# Designing a nanobody against an SGNH/GDSL hydrolase

A phenylalanine stands out among the residues of a mostly helical patch on the target, an SGNH/GDSL hydrolase family protein from Enterobacterales. The binder is a 121-residue nanobody (VHH). All structures and outcomes here are computed rather than measured, and real binding may differ.

Target sequence: MIISLGTNDFVQYGSDEWLKYYSLVFQFIAEIQSENPLATIVWISPPHLKNPEHERYLIHTRHIIKHSAMLLNIHYLDINQPHILGTQWQSVIHNETVRTDDGIHITRKGGVRVIREVVKILNGQD

Starting nanobody: QVQLVESGGGLVQAGGSLRLSCAASGFTIRGATLAWYRQAPGKEREWVAAINVLGDITRYADSVKGRFTISRDNAKNTVYLQMNSLKPEDTAVYYCNVFKVTSPYSSEDYWGQGTQVTVSA

Predicted starting complex, target first:
Amino acid sequence: MIISLGTNDFVQYGSDEWLKYYSLVFQFIAEIQSENPLATIVWISPPHLKNPEHERYLIHTRHIIKHSAMLLNIHYLDINQPHILGTQWQSVIHNETVRTDDGIHITRKGGVRVIREVVKILNGQD
Amino acid sequence: QVQLVESGGGLVQAGGSLRLSCAASGFTIRGATLAWYRQAPGKEREWVAAINVLGDITRYADSVKGRFTISRDNAKNTVYLQMNSLKPEDTAVYYCNVFKVTSPYSSEDYWGQGTQVTVSA
């Protein structure tokens, strides 16, 4: 099972909404595991966004997701690595367009980079 | 100075109960995910239980389900592990773990020094 959520989760750090979000991430993983006890679960990190205000919120969103994944023993794939989508928002990597002009979505070629890494996890090679 | 201190361990006969406490100082557990781990001699540390940030969802390892209960008291800055129907297999050093997002850009993963639980036959 592949999870690609969190990219639009812009909650104020330390607010009541932030606490509810943090609780929801834990609950969501726990429910998936209860319903799918034999499934391999991979949570794909939110990609970097072009809008710096939205990107600032996602830094701690990624921390919450990563820690919840580790605590509940599911895979967390950080896609913001140099060989996948890069350590910062950029539309072109090694002559491939990996992000769309809207500053949010990834292209088909960007998606291929991500799926290649997911396949490594599912095959147990990482 | 940040510190986690476990207490409540000791020697107990099989079938008995213990309540472990983990008191935090130098930070608040409000807004943190809390867990207990244990390590038996010659074995790797294993996850035992976790409680989410709001305290409304708990998870347990299969080996302890129905016997152990994790809880939190934010006002006392303390996490608990109630251990009932103890078995010799529960013998281990028990560690509390606190994960807290400490700023928009950082998080901290805190561990206690552990408390010994010994369950005799």
């Amino acid at each position: 099972m592949i999870i690609s959520l969190g990219t639009n989760d812009f909650v104020q750090y330390g607010s009541d909404e932030w606490l509810k979000y943090y609780s929801l991430v834990f609950q969501f993983i726990a429910e998936i595991q209860s319903e799918n006890p034999l499934a391999t679960i991979v949570w794909i990190s939110p990609p970097h966004l072009k809008n710096p205000e939205h990107e600032r919120y996602l830094i701690h969103t990624r921390h919450i997701i990563k820690h919840s994944a580790m605590l509940l023993n599911i895979h967390y794939l950080d896609i913001n690595q140099p060989h996948i989508l890069g350590t910062q928002w950029q539309s072109v990597i090694h002559n491939e367009t990996v992000r769309t002009d809207d500053g949010i979505h990834i292209t088909r070629k960007g998606g291929v980079r991500v799926i290649r890494e997911v396949v490594k996890i599912l095959n147990g090679q990482d | 100075q940040v510190q986690l201190v476990e207490s409540g361990g000791g020697l107990v006969q099989a079938g008995g109960s213990l309540r472990l406490s983990c008191a935090a100082s130098g930070f608040t557990i409000r807004g943190a995910t809390l867990a207990w781990y244990r390590q038996a001699p010659g074995k790797e540390r294993e996850w035992v239980a976790a409680i989410n940030v709001l305290g409304d969802i708990t998870r347990y390892a299969d080996s302890v389900k129905g016997r152990f209960t994790i809880s939190r008291d934010n006002a006392k800055n303390t996490v608990y592990l109630q251990m009932n129907s103890l078995k010799p297999e529960d013998t281990a050093v028990y560690y509390c773990n606190v994960f807290k997002v400490t700023s928009p850009y950082s998080s901290e993963d805190y561990w206690g020094q552990g408390t010994q639980v010994t369950v005799s036959a």

Numbering is sequential along each chain and follows no antibody scheme. Each round edits the current lead, the best nanobody so far.

## 1. N52S

Binder N52 in CDR2 becomes serine. The starting design has no reliable pose, so the asparagine's contacts are unknown. With N52S, predicted binding improves, and the variant becomes the current lead.

The nanobody now settles on the target, with S52 against target S23 and F26. The smaller side chain probably lets CDR2 sit closer to this helix.

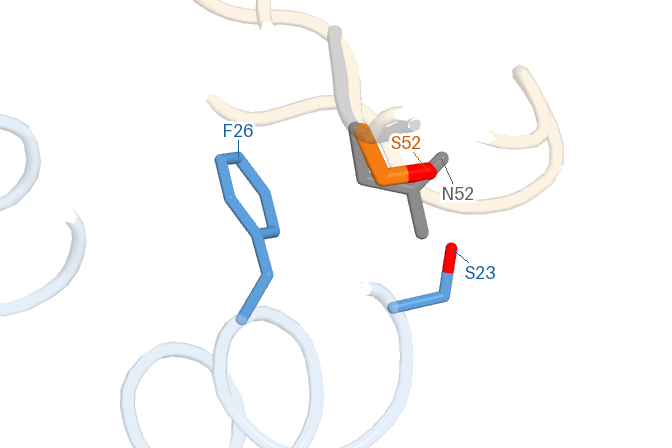
N52S beside target S23 and F26, with the old side chain gray, the new one orange and target residues blue. These views use one predicted model apiece and draw its polar contacts as dashes; a bond that most other predictions lack is treated as absent in the text.

## 2. R59V

Valine replaces binder R59 in CDR2, which lies against target F26, A30 and L72 and hydrogen-bonds to target Q33. Predicted affinity declines sharply from the current lead, and R59 stays.

The variant has no dependable placement. Arginine offers a long nonpolar stem and a polar tip, and valine likely lacks both the reach and the chemistry to substitute.

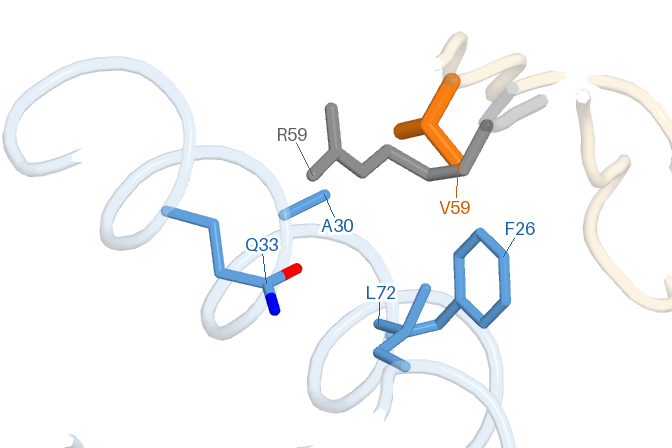
R59V with target F26, A30, Q33 and L72.

## 3. L54R

Binder L54, a CDR2 residue touching target L19, K20 and S23, becomes arginine. Compared with the current lead, the L54R variant ranks far lower for predicted binding and is dropped.

No clear binding mode emerges. The edit plausibly spoils a hydrophobic contact with target L19 while bringing a positive charge near target K20.

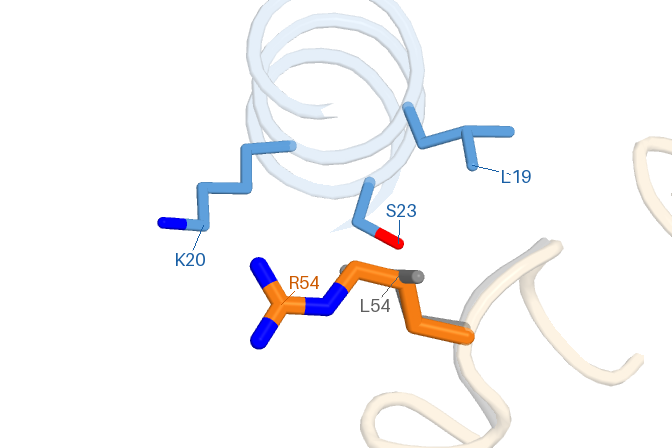
L54R laid onto the earlier design's pose, with target L19, K20 and S23.

## 4. F99I

In CDR3, binder F99 rests on target H67 and is changed to isoleucine. Following F99I, the target is expected to be bound far worse than by the current lead, which keeps F99.

The complex becomes too uncertain to assign contacts. Hydrophobicity alone seems insufficient, perhaps because a branched side chain cannot meet the histidine as a flat ring does.

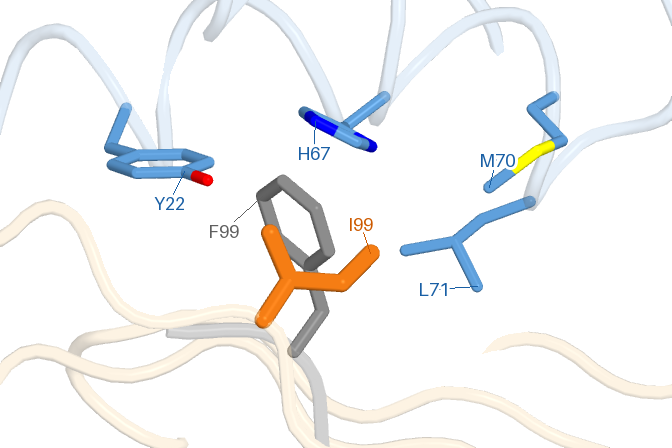
F99I with target Y22, H67, M70 and L71.

## 5. F99H

Histidine takes the place of binder F99, next to target H67. Introducing F99H leaves predicted affinity about the same, and the current lead is unchanged.

Binder H99 keeps the contact with target H67 and adds a hydrogen bond to it. A flat ring appears to be the useful feature, and the new bond may offset histidine's smaller surface.

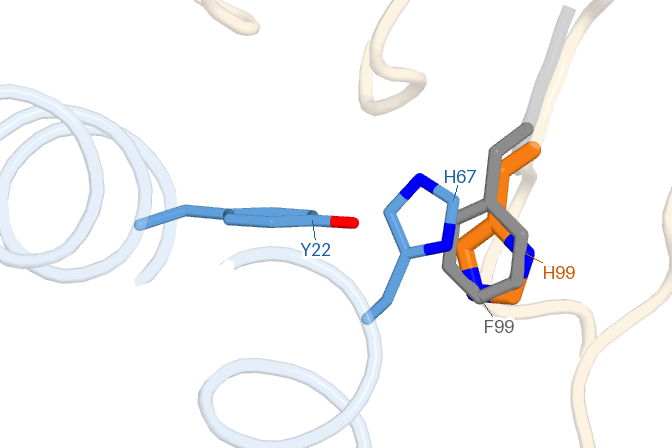
F99H with target Y22 and H67.

## 6. F99R

Arginine replaces the binder's F99 ring against target H67. With F99R, modelled binding suffers, and the edit is discarded.

The nanobody loses its well-defined position. Arginine has a planar tip, but its charge and flexibility probably make it a poor substitute for a compact aromatic ring.

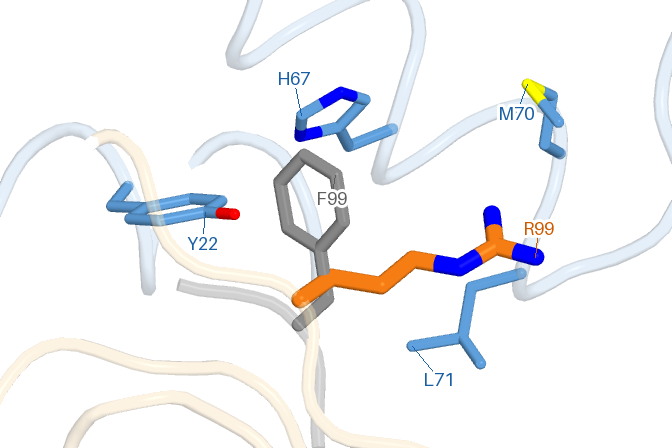
F99R with target Y22, H67, M70 and L71.

## 7. A35D

Binder A35 in CDR1, which only grazes target L71, becomes aspartate. Computed affinity falls below that of the current lead, so A35 remains.

The predicted pose is unreliable. A likely cost is placing a charged group, which needs water or polar partners, beside a leucine.

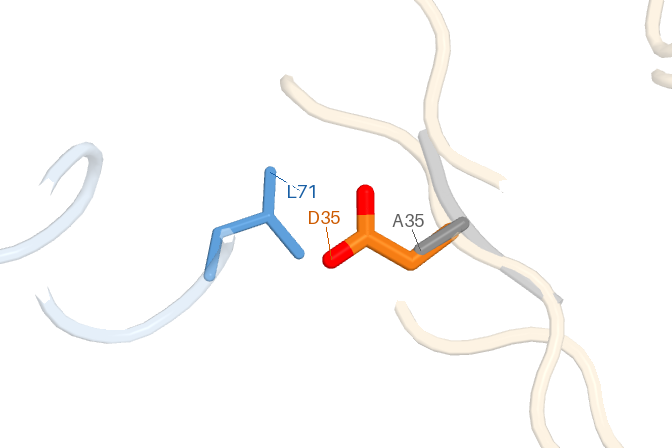
A35D laid onto the earlier design's pose, with target L71.

## 8. S107Q

Glutamine replaces binder S107, a CDR3 residue in marginal contact with target H63. Against the current lead, the S107Q variant ranks far lower for modelled binding and is set aside.

No trustworthy arrangement is found. The serine's slight contact does not explain so large a loss, although a longer side chain might disturb the shape of CDR3.

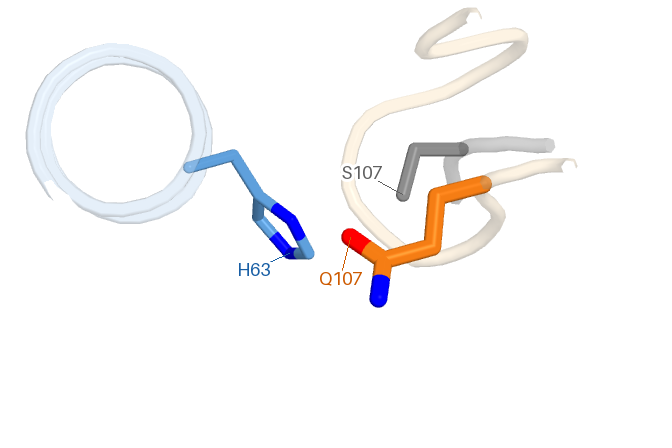
S107Q with target H63.

## 9. P104N

Binder P104 in CDR3, which leans on target Y13, becomes asparagine. After P104N, the target is predicted to be bound better, and this variant becomes the current lead.

N104 itself makes no lasting contact with the target. However, binder V101 gains contacts with target H60 and H63, and the backbone hydrogen bond of binder T102 moves from target Y13 to H60. Removing proline's backbone constraint may let the neighboring residues fit better.

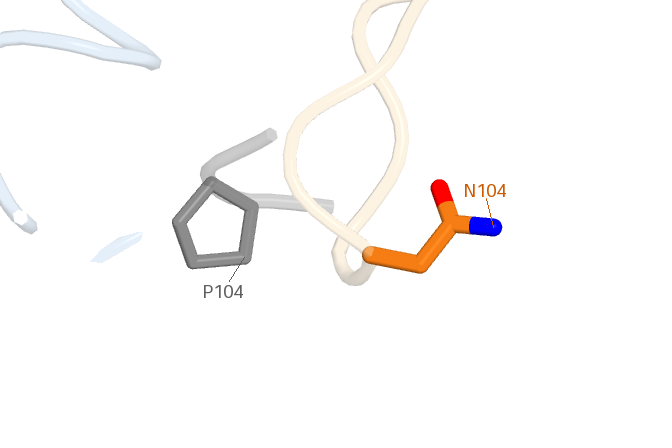
P104N with the old binder laid onto the new pose and no target residue near enough to draw.

## 10. V101I

Isoleucine replaces binder V101 in CDR3, which touches target Y13, W18, Y22, H60 and H63 and hydrogen-bonds to Y13 through its backbone. Introducing V101I raises predicted affinity, and the edit is carried forward.

I101 keeps the backbone bond and the contacts with target W18, Y22 and H63, and trades packing against Y13 and H60 for I64. The extra carbon probably fills this largely aromatic pocket better. CDR2 adjusts too: binder V53 now touches target S23, whose hydrogen bond passes from binder D56 to the backbone of binder L54.

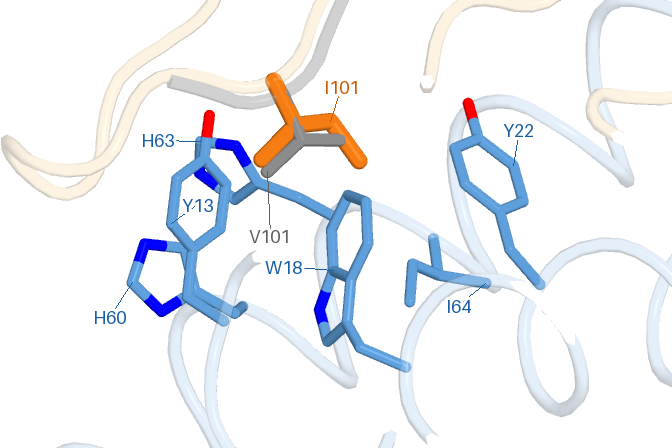
V101I with target Y13, W18, Y22, H60, H63 and I64.

## 11. T102V

Binder T102 in CDR3, whose backbone hydrogen-bonds to target H60, becomes valine. With T102V, predicted binding suffers badly, and T102 is retained.

The V102 backbone bonds to target Y13 instead. Binder S103 and Y105 lose their packing against target Y13 and H60 respectively, while binder I101 gains contact with Y13 and binder N104 bonds to H60. Target S23 switches from the binder's L54 backbone back to D56. Exchanging a hydroxyl for a methyl seems to rearrange the loop and shift the whole interface.

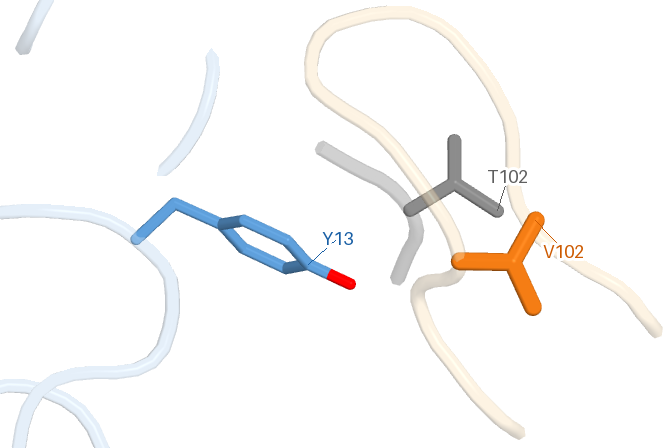
T102V with target Y13.

## 12. S52N

Binder S52, lying against target S23 and F26, reverts to asparagine. Expected affinity declines from the current lead, which keeps serine.

N52 touches target F26 and hydrogen-bonds to target S23. Binder D56 also bonds to S23, and the binder's Y105 backbone to target H63, but the bond from the binder's L54 backbone to S23 disappears. The added hydrogen bonds apparently do not repay the loss of the fit that serine allows.

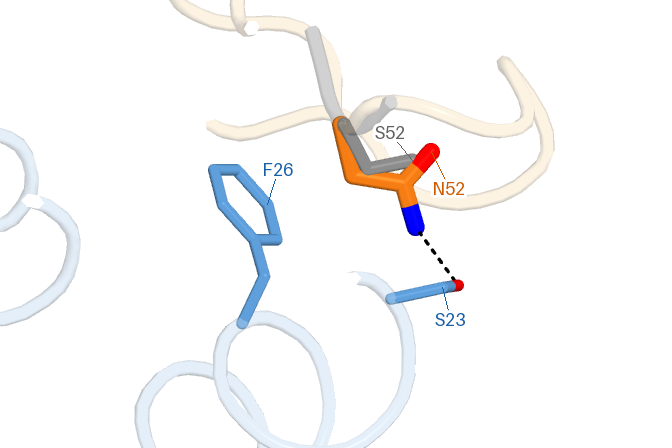
S52N with target S23 and F26.

## 13. I57S

Serine replaces binder I57, a CDR2 residue contacting target F26 and Q27. Benchmarked against the current lead, the I57S variant ranks higher for predicted binding and takes its place.

S57 keeps both contacts, and binder R59 now also packs against target Q33, although binder T102 loses its backbone bond to target H60. Less bulk at position 57 may give the nearby arginine room to settle along the helix.

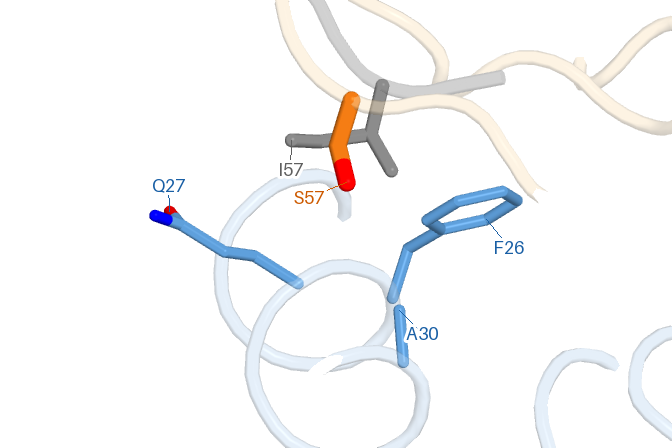
I57S with target F26, Q27 and A30.

## 14. S52N

With S57 in place, binder S52 again becomes asparagine, starting from the same contacts with target S23 and F26. Following S52N, the target is expected to be bound worse than by the current lead, so S52 stays.

N52 touches both residues and hydrogen-bonds to target S23. Once more, binder D56 gains a bond to S23 as the binder's L54 backbone loses one. The repetition suggests that asparagine pushes CDR2 out of its preferred position, whether residue 57 is isoleucine or serine.

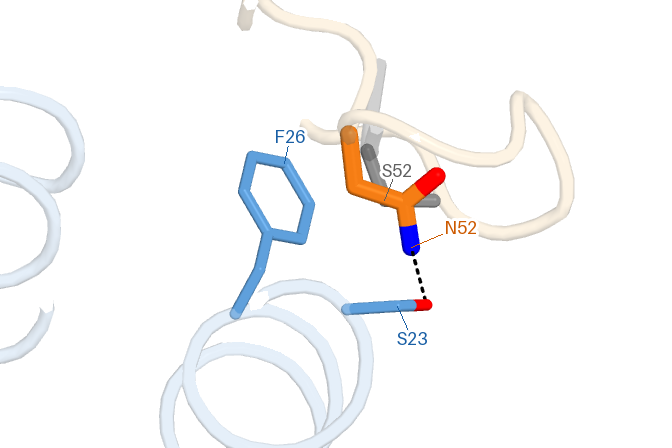
S52N alongside target S23 and F26.

## 15. F99Y

Binder F99, still resting on target H67, becomes tyrosine. Introducing F99Y raises computed affinity, making this variant the current lead.

Y99 preserves the contact with target H67 and adds a hydrogen bond to target H63, while binder T102 regains its backbone bond to target H60. Tyrosine likely suits this position because it keeps the full ring and extends a hydroxyl toward a second histidine.

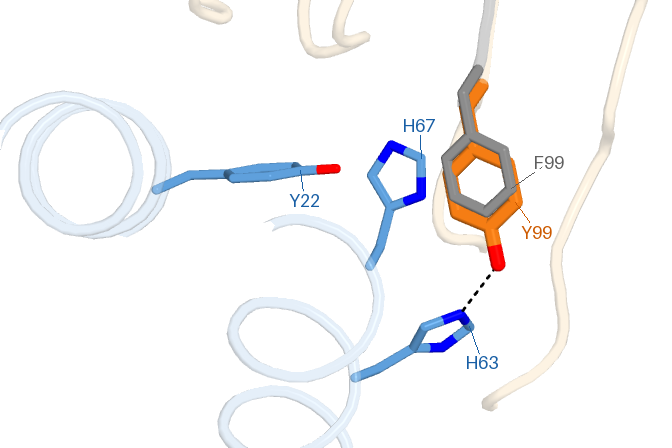
F99Y with target Y22, H63 and H67.

## The resulting design

The best design carries N52S+I57S+F99Y+V101I+P104N. It ranks far above the start for predicted binding, and its interface is modelled with confidence.

Final sequence: QVQLVESGGGLVQAGGSLRLSCAASGFTIRGATLAWYRQAPGKEREWVAAISVLGDSTRYADSVKGRFTISRDNAKNTVYLQMNSLKPEDTAVYYCNVYKITSNYSSEDYWGQGTQVTVSA

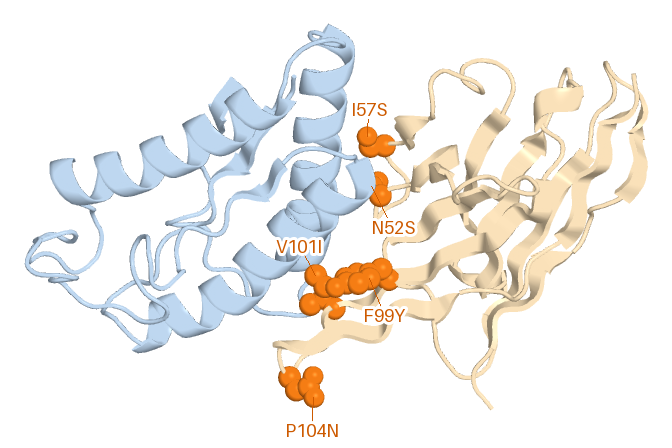
The whole final complex, with the target pale blue, the binder pale orange and side chains that differ from the start as orange spheres.

## What this target wants from a binder

In CDR2, the predictions favor small residues at binder positions 52 and 57, both against target F26. They also favor leucine at 54, with its backbone bonded to target S23, and a long arginine at 59 reaching target Q33. Binder T33 in CDR1 and A50 and V53 in CDR2 also line the interface, but their preferences are untested.

In CDR3, the predictions favor an aromatic ring at 99 against target H67, preferably tyrosine, and isoleucine at 101 among target W18, Y22, H63 and I64. Threonine at 102 and asparagine at 104 appear to support a loop shape whose backbone bonds to target Y13 and H60, with binder Y105 resting on target I59 and H60.

The predictions argue against charged residues at binder positions 35, 54 and 99, asparagine at 52, valine at 59 or 102, isoleucine at 99 and glutamine at 107. An added hydrogen bond is expected to help only when the surrounding fit is preserved.